The target is the crossover junction endodeoxyribonuclease RuvC from Bacillota, possibly a single domain of it: MRILGIDPGYATTGFGILEAGRGSVQLLNYGTITTPTALTFPERLVVLYDDMVQLIETVKPDAVAVEELFWGHNVTTGIGVSHGRGVILLAICKSGAPLFEYTPNQVKQAVVGYGGADKHQVMEMTRRILKMEKVARPDDAADAIAIALCHARSSTSLLAQKGYR

The starting nanobody, numbered sequentially along its chain, is: QVQLVESGGGLVQAGGSLRLSCAASGYTYSINAIGWFRQAPGKEREGVAAMEWFGSDTLYADSVKGRFTISRDKGKNTVYLQMDSLKPEDTATYYCAALTVLSGGRLKEHWGQGTQVTVSS

Here is the predicted structure of the unmutated complex.
């Protein structure tokens, strides 16, 4: 089962690609999609959309896992991330790939076993599970890998693979 | 396994243009970055241009900035180097190279066999 994890943004979006089998998980690729600062905000959203479409078409994931936004007081960063996330969700839905959303606490619980884990604990456990020599960089890519790993470890992965809950 | 095949080299007069192509095949979902390097006789191999496989970020050597453009054809897994305003100093063997992600996050280099570009004055 090929899983594409996405850490949404408009300036920088993280992605991680895993191959999950019975009792195993393998890192296939990771990185970021960045949008040029020289472009207007709407033009950056077009770049983000087009790059997301290309990523999905090349990877052909069986599932796309995306982190949910928190409801909160994160006004300045939250507005831009919300627009980027909307564009990302549009690209996933138009592709027909099964979409799954996870809260930060669900990611922490699935990777570390504790919903109150800090970011360092999640990154280190992700590194250990995937047998990586170093924690992935930049942080957006590392977060996306953890989101993909969350989906791979979810007890409902086979049902979620078909887009049912 | 990723394979890279270059094409489009040749002889051109100074001030002219060429477009190099690099066709990638195999496990292209594992490609993280791809680019062009060149080596003139008696000189060290140098980077020319590079880009993210799944993104829009590009990087150019100062010596080619504004004259050369790296791009890709998303539908064909093909990367191009458009070389404009060519100079005799651009004469070299041009190589396509890719970085792929291995299990555990290490990067592996893949190289094409190269294509000759000769710029006459």
């Amino acid at each position: 089962m090929r899983i594409l994890g996405i850490d949404p943004g408009y300036a920088t979006t993280g992605f991680g690609i895993l191959e999950a089998g019975r009792g195993s998980v393998q890192l296939l690729n990771y990185g970021t999609i960045t949008t040029p600062t020289a472009l207007t905000f709407p033009e950056r959203l077009v770049v983000l959309y087009d790059d997301m479409v290309q990523l999905i078409e090349t990877v052909k994931p069986d599932a796309v896992a995306v982190e949910e936004l928190f409801w909160g007081h994160n006004v300045t960063t939250g507005i831009g991330v919300s627009h980027g996330r909307g564009v990302i969700l549009l690209a996933i839905c138009k592709s027909g790939a099964p979409l799954f959303e996870y809260t930060p606490n669900q990611v922490k619980q699935a990777v570390v076993g504790y919903g109150g884990a800090d970011k360092h604990q999640v990154m280190e456990m992700t590194r250990r599970i995937l047998k990586m020599e170093k924690v992935a960089r930049p942080d957006d890519a590392a977060d996306a890998i953890a989101i993909a790993l969350c989906h791979a470890r979810s007890s409902t992965s086979l049902l979620a693979q078909k887009g049912y809950r | 396994q990723v394979q890279l095949v270059e094409s489009g080299g040749g002889l051109v007069q100074a001030g002219g243009s060429l477009r190099l192509s690099c066709a990638a095949s195999g496990y292209t979902y594992s490609i993280n970055a791809i680019g062009w390097f060149r080596q003139a006789p008696g000189k060290e191999r140098e980077g020319v241009a590079a880009m993210e496989w799944f993104g829009s970020d590009t990087l150019y050597a100062d010596s080619v900035k504004g004259r050369f453009t790296i791009s890709r054809d998303k539908g064909k897994n093909t990367v191009y180097l458009q070389m404009d305003s060519l100079k005799p100093e651009d004469t070299a063997t041009y190589y396509c190279a890719a970085l792929t992600v291995l299990s555990g996050g290490r990067l592996k280099e893949h190289w094409g066999q190269g294509t000759q570009v000769t710029v006459s004055s």

All structures and effects described here come from computer prediction, not measurement, and real binding may differ.

The first mutant, G104L, replaces a CDR3 glycine that grazes the target from Leu130 to Glu133. It is predicted to bind much more weakly than the reference, at this point the starting design. No reliable bound arrangement emerges, perhaps because leucine needs more room or restricts the backbone.

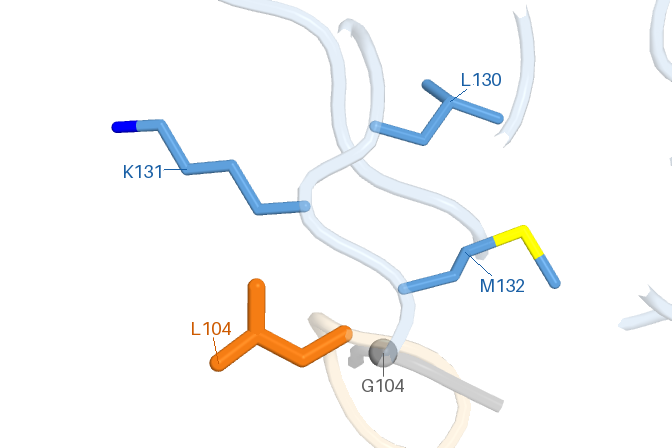
G104L beside target Leu130, Lys131 and Met132, with the old side chain gray, the new one orange and target residues blue. Here and below, any dashes link polar atoms that lie close in one sampled model; the text follows the consensus of the predictions, so the two can differ.

L102G+G105N changes two CDR3 residues that brush target Leu27, with Gly105 also reaching target Tyr30. We would expect weaker binding than the reference's. The mutant's position on the target is uncertain, and neither substitution can be singled out.

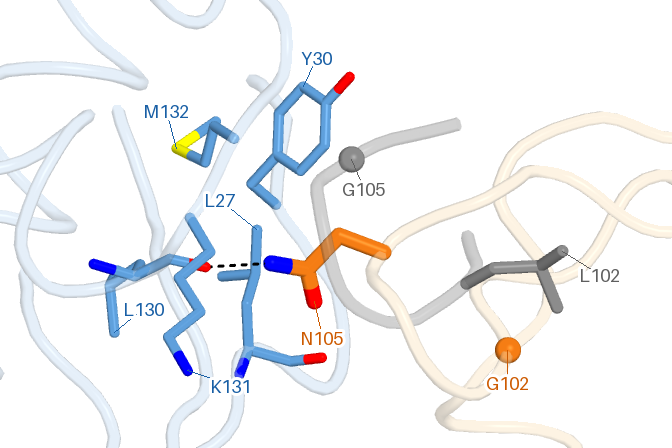
L102G+G105N with target Leu27, Tyr30 and Leu130 to Met132.

G104D+G105E+R106Q replaces both glycines and the neighboring arginine, which lightly touches target Glu133. In short, binding is likely much worse. No dependable complex is modelled, but trading a positive charge for two negative ones near a target glutamate could be unfavorable.

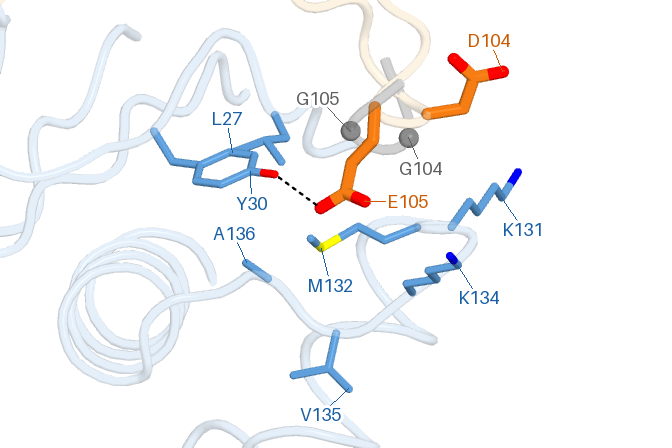
G104D and G105E with target Leu27, Tyr30, Lys131, Met132 and Lys134.

N32I+W53Q alters CDR1 Asn32, which hydrogen-bonds to the backbone of target Tyr30, and CDR2 Trp53, which skims target Gln54 and Thr58. Predicted affinity falls sharply. The placement is unresolved, although isoleucine's side chain cannot make the asparagine's bond, which may contribute.

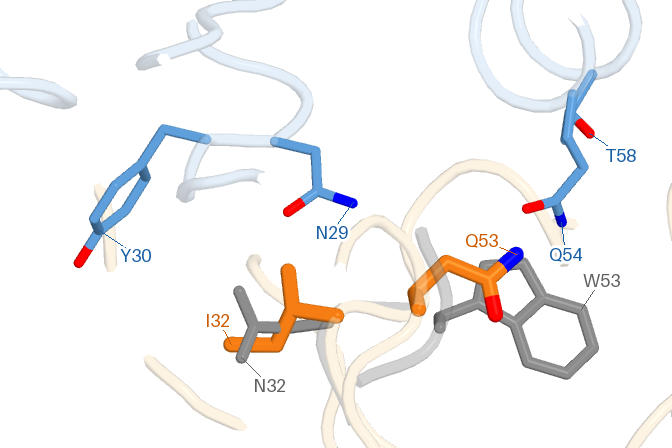
N32I+W53Q laid onto the earlier design's pose, with target Asn29, Tyr30, Gln54 and Thr58.

G105Y puts an aromatic ring where glycine lies lightly against target Leu27 and Tyr30. Computed binding is much lower. The mutant finds no well-defined position, possibly because the ring is too bulky for this site.

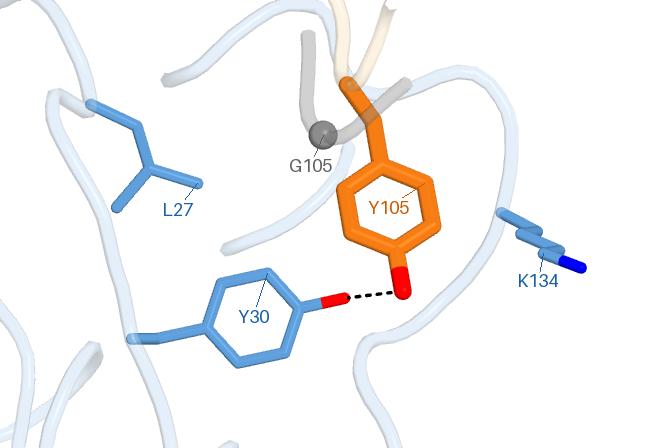
G105Y with target Leu27, Tyr30 and Lys134.

S30T+S56W+D57A spans two loops. CDR1 Ser30 bonds through its backbone to target Asn29, while in CDR2, Ser56 hydrogen-bonds to target Asp51 and Asp57 grazes target Thr34. This mutant is predicted to bind more weakly than the reference. Its contacts are uncertain, though tryptophan may be a poor substitute for the small hydroxyl facing Asp51.

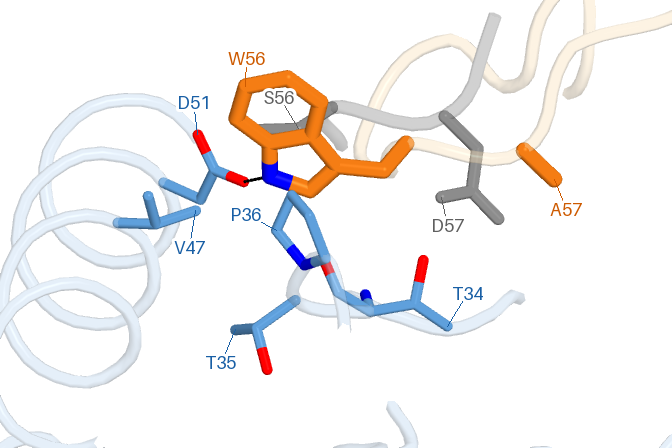
S56W and D57A with target Thr34, Thr35, Pro36, Val47 and Asp51.

E52K+G105N+E109Y replaces CDR2 Glu52, in faint contact with target Thr32 and Thr34, along with Gly105 near target Leu27 and Tyr30, and Glu109, which has no lasting contact. We would expect far stronger binding, and this mutant becomes the reference.

Lys52 hydrogen-bonds to target Thr32, including its backbone. Asn105 rests against target Met132 and bonds to the backbone of target Glu133 and Lys134. Binder Gly104 gains a backbone-to-backbone bond with Glu133, Ser30 loses its bond to target Asn29, and Tyr109 makes no steady contact. Lysine and asparagine both offer donors suited to exposed backbone carbonyls, so they may anchor two separate patches. The credit cannot be divided, however, and G105N also appeared in a weaker mutant.

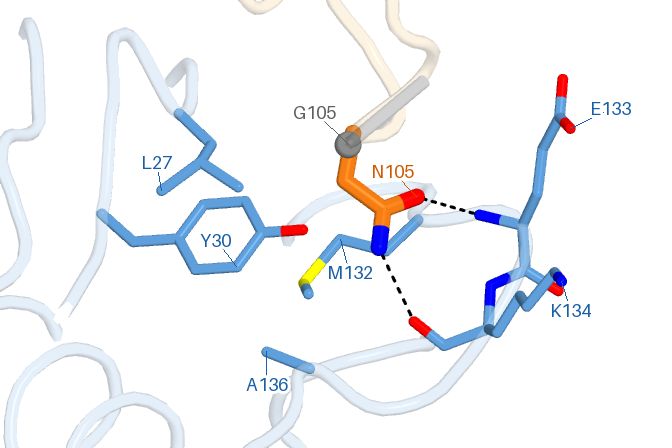
G105N with target Leu27, Tyr30, Met132, Glu133, Lys134 and Ala136.

S103T adds a methyl group to a CDR3 serine that leans on target Gln26. The likely result is no change in binding. Threonine hydrogen-bonds to Gln26, but an exposed bond may gain little over bonding to water. The reference keeps serine.

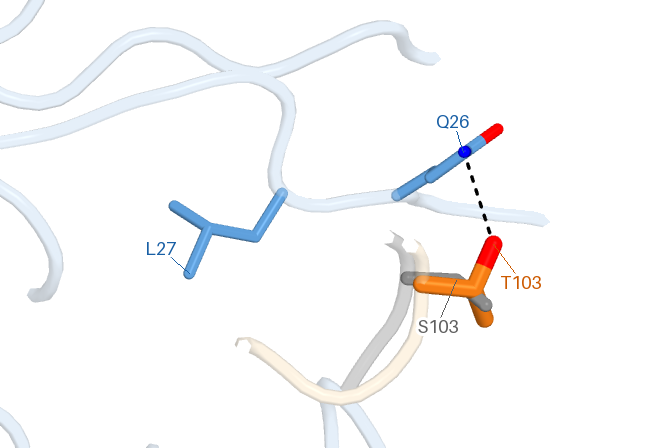
S103T with target Gln26 and Leu27.

F54Y+G55P+G104L alters CDR2 Phe54, nestled against target Phe15, Leu55 and Thr58, and Gly55, which brushes target Asp51. It also replaces Gly104, now backbone-bonded to target Glu133. Predicted affinity falls steeply, and no trustworthy arrangement is found. G104L was harmful alone, so this says little about the CDR2 substitutions.

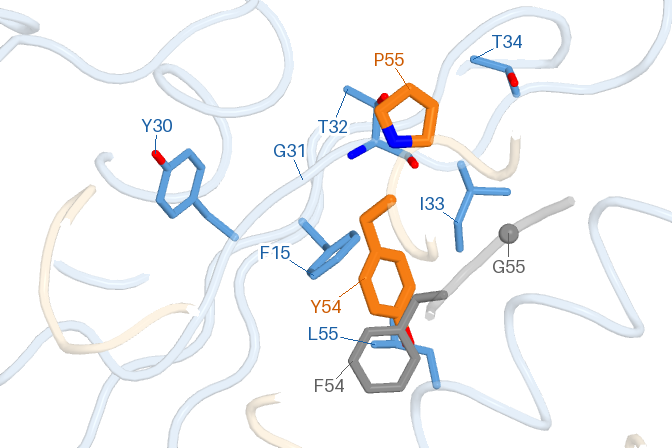
F54Y and G55P laid onto the earlier design's pose, with target Phe15, Tyr30 to Thr34, and Leu55.

Y29S+S30G+N32D remodels CDR1. Tyr29 lies against target Arg2 and Leu28 and bonds through its backbone to target Asn29. Ser30 grazes Leu28 and Asn29, and Asn32 bonds to the backbone of target Tyr30. Modelled binding is much lower, with the placement in doubt. Losing both the aromatic surface and the amide donor plausibly loosens the loop's hold on this strand.

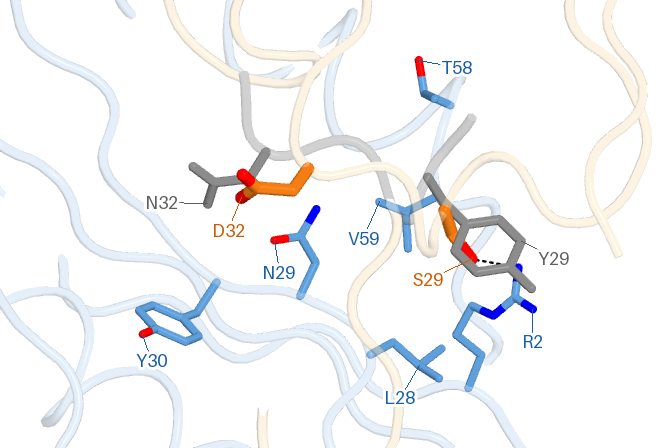
Y29S and N32D with target Arg2, Leu28, Asn29, Tyr30, Thr58 and Val59.

G104L is next made alone in the current reference, where the glycine's backbone pairs with that of target Glu133. The mutant is predicted to bind much more weakly. Leucine keeps that bond and meets target Lys131, but binder Asn105 gains contact with target Leu27 and loses its bond to the Glu133 backbone. The side chain probably disturbs the loop's fit, consistent with its penalty in the starting design.

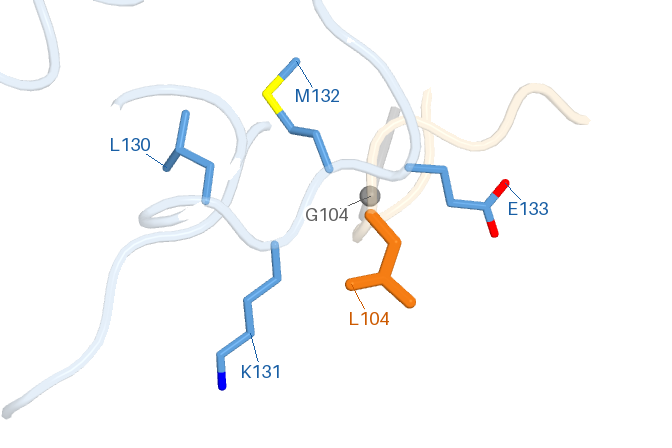
G104L with target Leu130, Lys131, Met132 and Glu133.

G55M+S103Q enlarges Gly55, which skims target Asp51, and Ser103, which leans on target Gln26. We would expect far weaker binding than the reference's. Met55 presses against target Phe15, Ile33 and Asp51, while Gln103 hardly reaches Gln26. Binder Tyr29 and Ser30 gain contacts, but Asn32 loses its bond to target Tyr30 and Lys52 loses its bonds to target Thr32. The added bulk may shift the binder, sacrificing polar anchors worth more than the new packing.

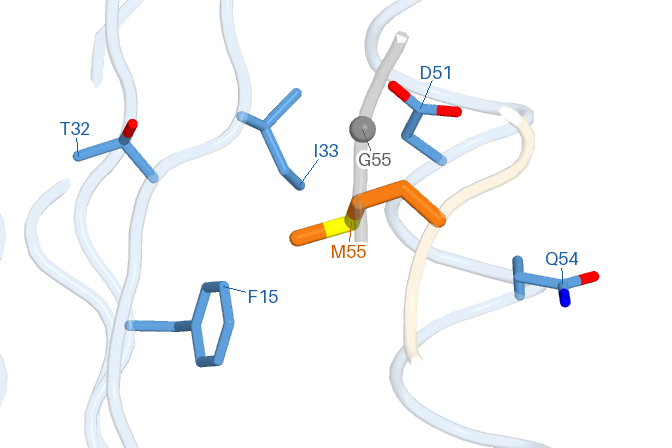
G55M with target Phe15, Thr32, Ile33, Asp51 and Gln54.

S30L replaces the CDR1 serine that only brushes target Leu28 and Asn29. In short, binding is likely better, and the mutant becomes the reference. Leu30 settles against Leu28, and binder Tyr29 gains a hydrogen bond to target Arg2, although Ser103 loses its packing with target Gln26. Covering one hydrophobic side chain with another probably explains the gain.

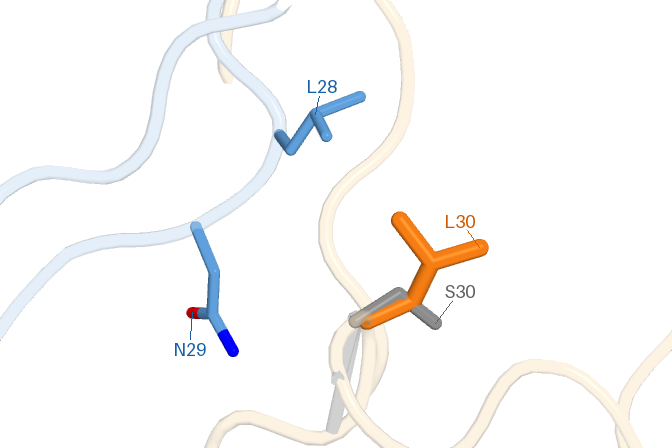
S30L with target Leu28 and Asn29.

F54I+N105E replaces the ring against target Phe15, Leu55 and Thr58, and the asparagine that touches target Met132 and bonds to the backbone of Glu133 and Lys134. Predicted affinity falls relative to the reference. Yet Ile54 keeps the old partners and adds target Ile33 and Gln54, while Glu105 keeps its bonds and reaches target Tyr30. The contacts do not explain the decline, though a negative charge beside Glu133 might carry a cost.

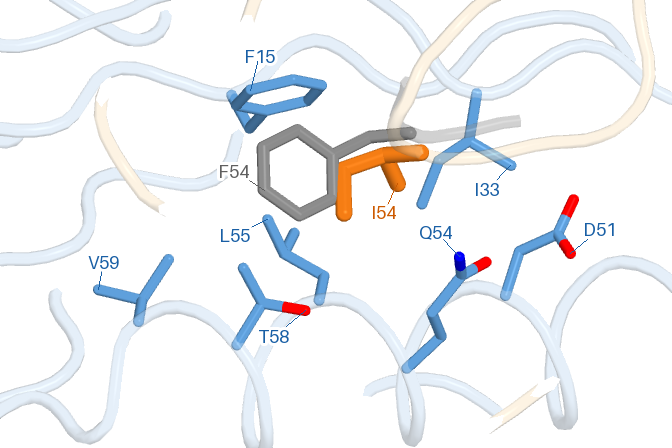
F54I with target Phe15, Ile33, Asp51, Gln54, Leu55, Thr58 and Val59.

L102G+L107E replaces two CDR3 leucines, the first grazing target Leu27 and the second making no steady contact. Computed binding is higher, and both substitutions enter the reference.

Gly102 lightly touches target Leu27 and Leu28, and Glu107 just reaches target Lys134. Binder Asn105 now lies against target Tyr30 and hydrogen-bonds to it, and Leu30 gains a backbone bond to target Asn29. Binder Trp53 loses a backbone bond to target Gln54, and Val101 withdraws from Leu28 and Asn29. Glycine may let the loop reseat, or glutamate may favor the nearby lysine. Since L102G earlier belonged to a weaker mutant, any benefit it brings probably depends on context.

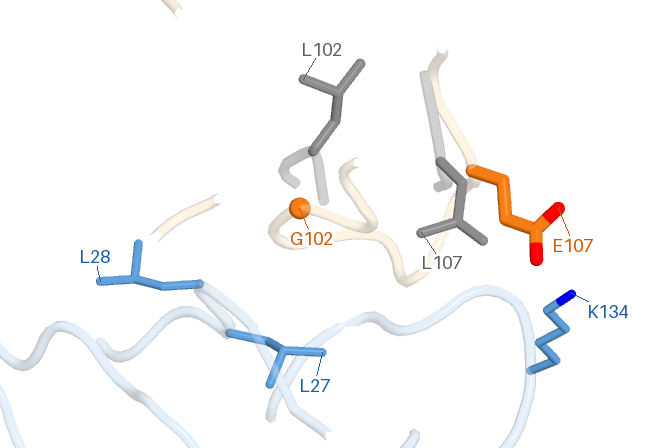
L102G+L107E with target Leu27, Leu28 and Lys134.

G102V+N105F replaces the glycine skimming target Leu27 and Leu28, and the asparagine engaging target Tyr30, Met132 and Lys134. This mutant is predicted to bind more weakly than the reference. Val102 has no lasting contact, and Phe105 only brushes target Glu133. Binder Arg106 loses its salt bridge to Glu133, and Leu30 its backbone bond to target Asn29. The ring cannot reproduce the amide's hydrogen bonds and, as with tyrosine, may be too large, although valine could share the blame.

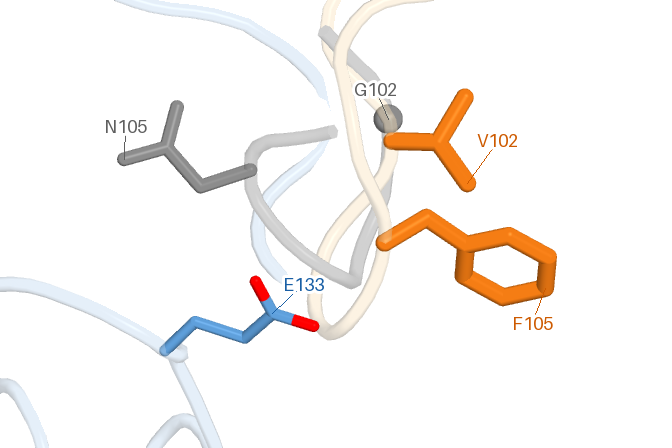
G102V+N105F with target Glu133, the old binder laid onto the new pose.

The best design carries S30L, E52K, L102G, G105N, L107E and E109Y. It has a confidently modelled interface and is predicted to bind far better than the starting nanobody. Its sequence is: QVQLVESGGGLVQAGGSLRLSCAASGYTYLINAIGWFRQAPGKEREGVAAMKWFGSDTLYADSVKGRFTISRDKGKNTVYLQMDSLKPEDTATYYCAALTVGSGNREKYHWGQGTQVTVSS

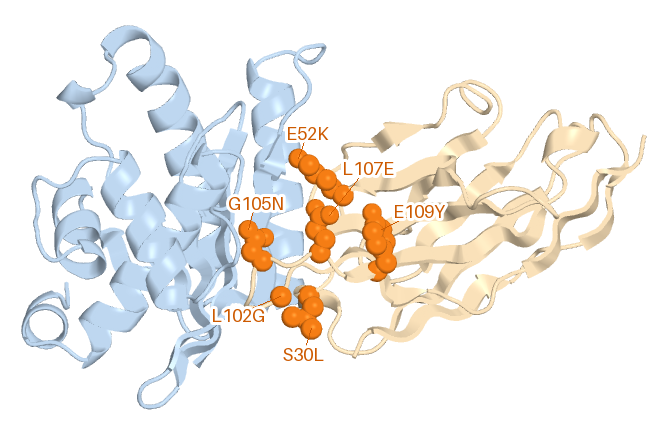
The final complex, with the target pale blue, the binder pale orange and side chains that differ from the start as orange spheres.

The predictions favor a binder that hydrogen-bonds along the target's strand from Leu27 to Thr34 and covers the hydrophobic surfaces beside it. In CDR1, this means aromatic Tyr29 against target Arg2 and Leu28, hydrophobic Leu30 on Leu28, backbone bonds from positions 29 to 31 to target Asn29, and an amide at 32 bonding to Asn29 and the Tyr30 backbone. In CDR2, it means a long donor, Lys52, for target Thr32, and hydrophobic Phe54 against target Phe15, Leu55 and Thr58.

In CDR3, the predictions favor a small polar residue at 103, glycine at 104 for backbone pairing with target Glu133, a compact amide at 105 between target Tyr30 and Lys134, and a positive charge at 106 facing Glu133. They argue most clearly against leucine at 104 and aromatic rings at 105. Support for most other preferences comes from combined substitutions and is less certain, including the warning against added packing that displaces the hydrogen bonds of Asn32 and Lys52.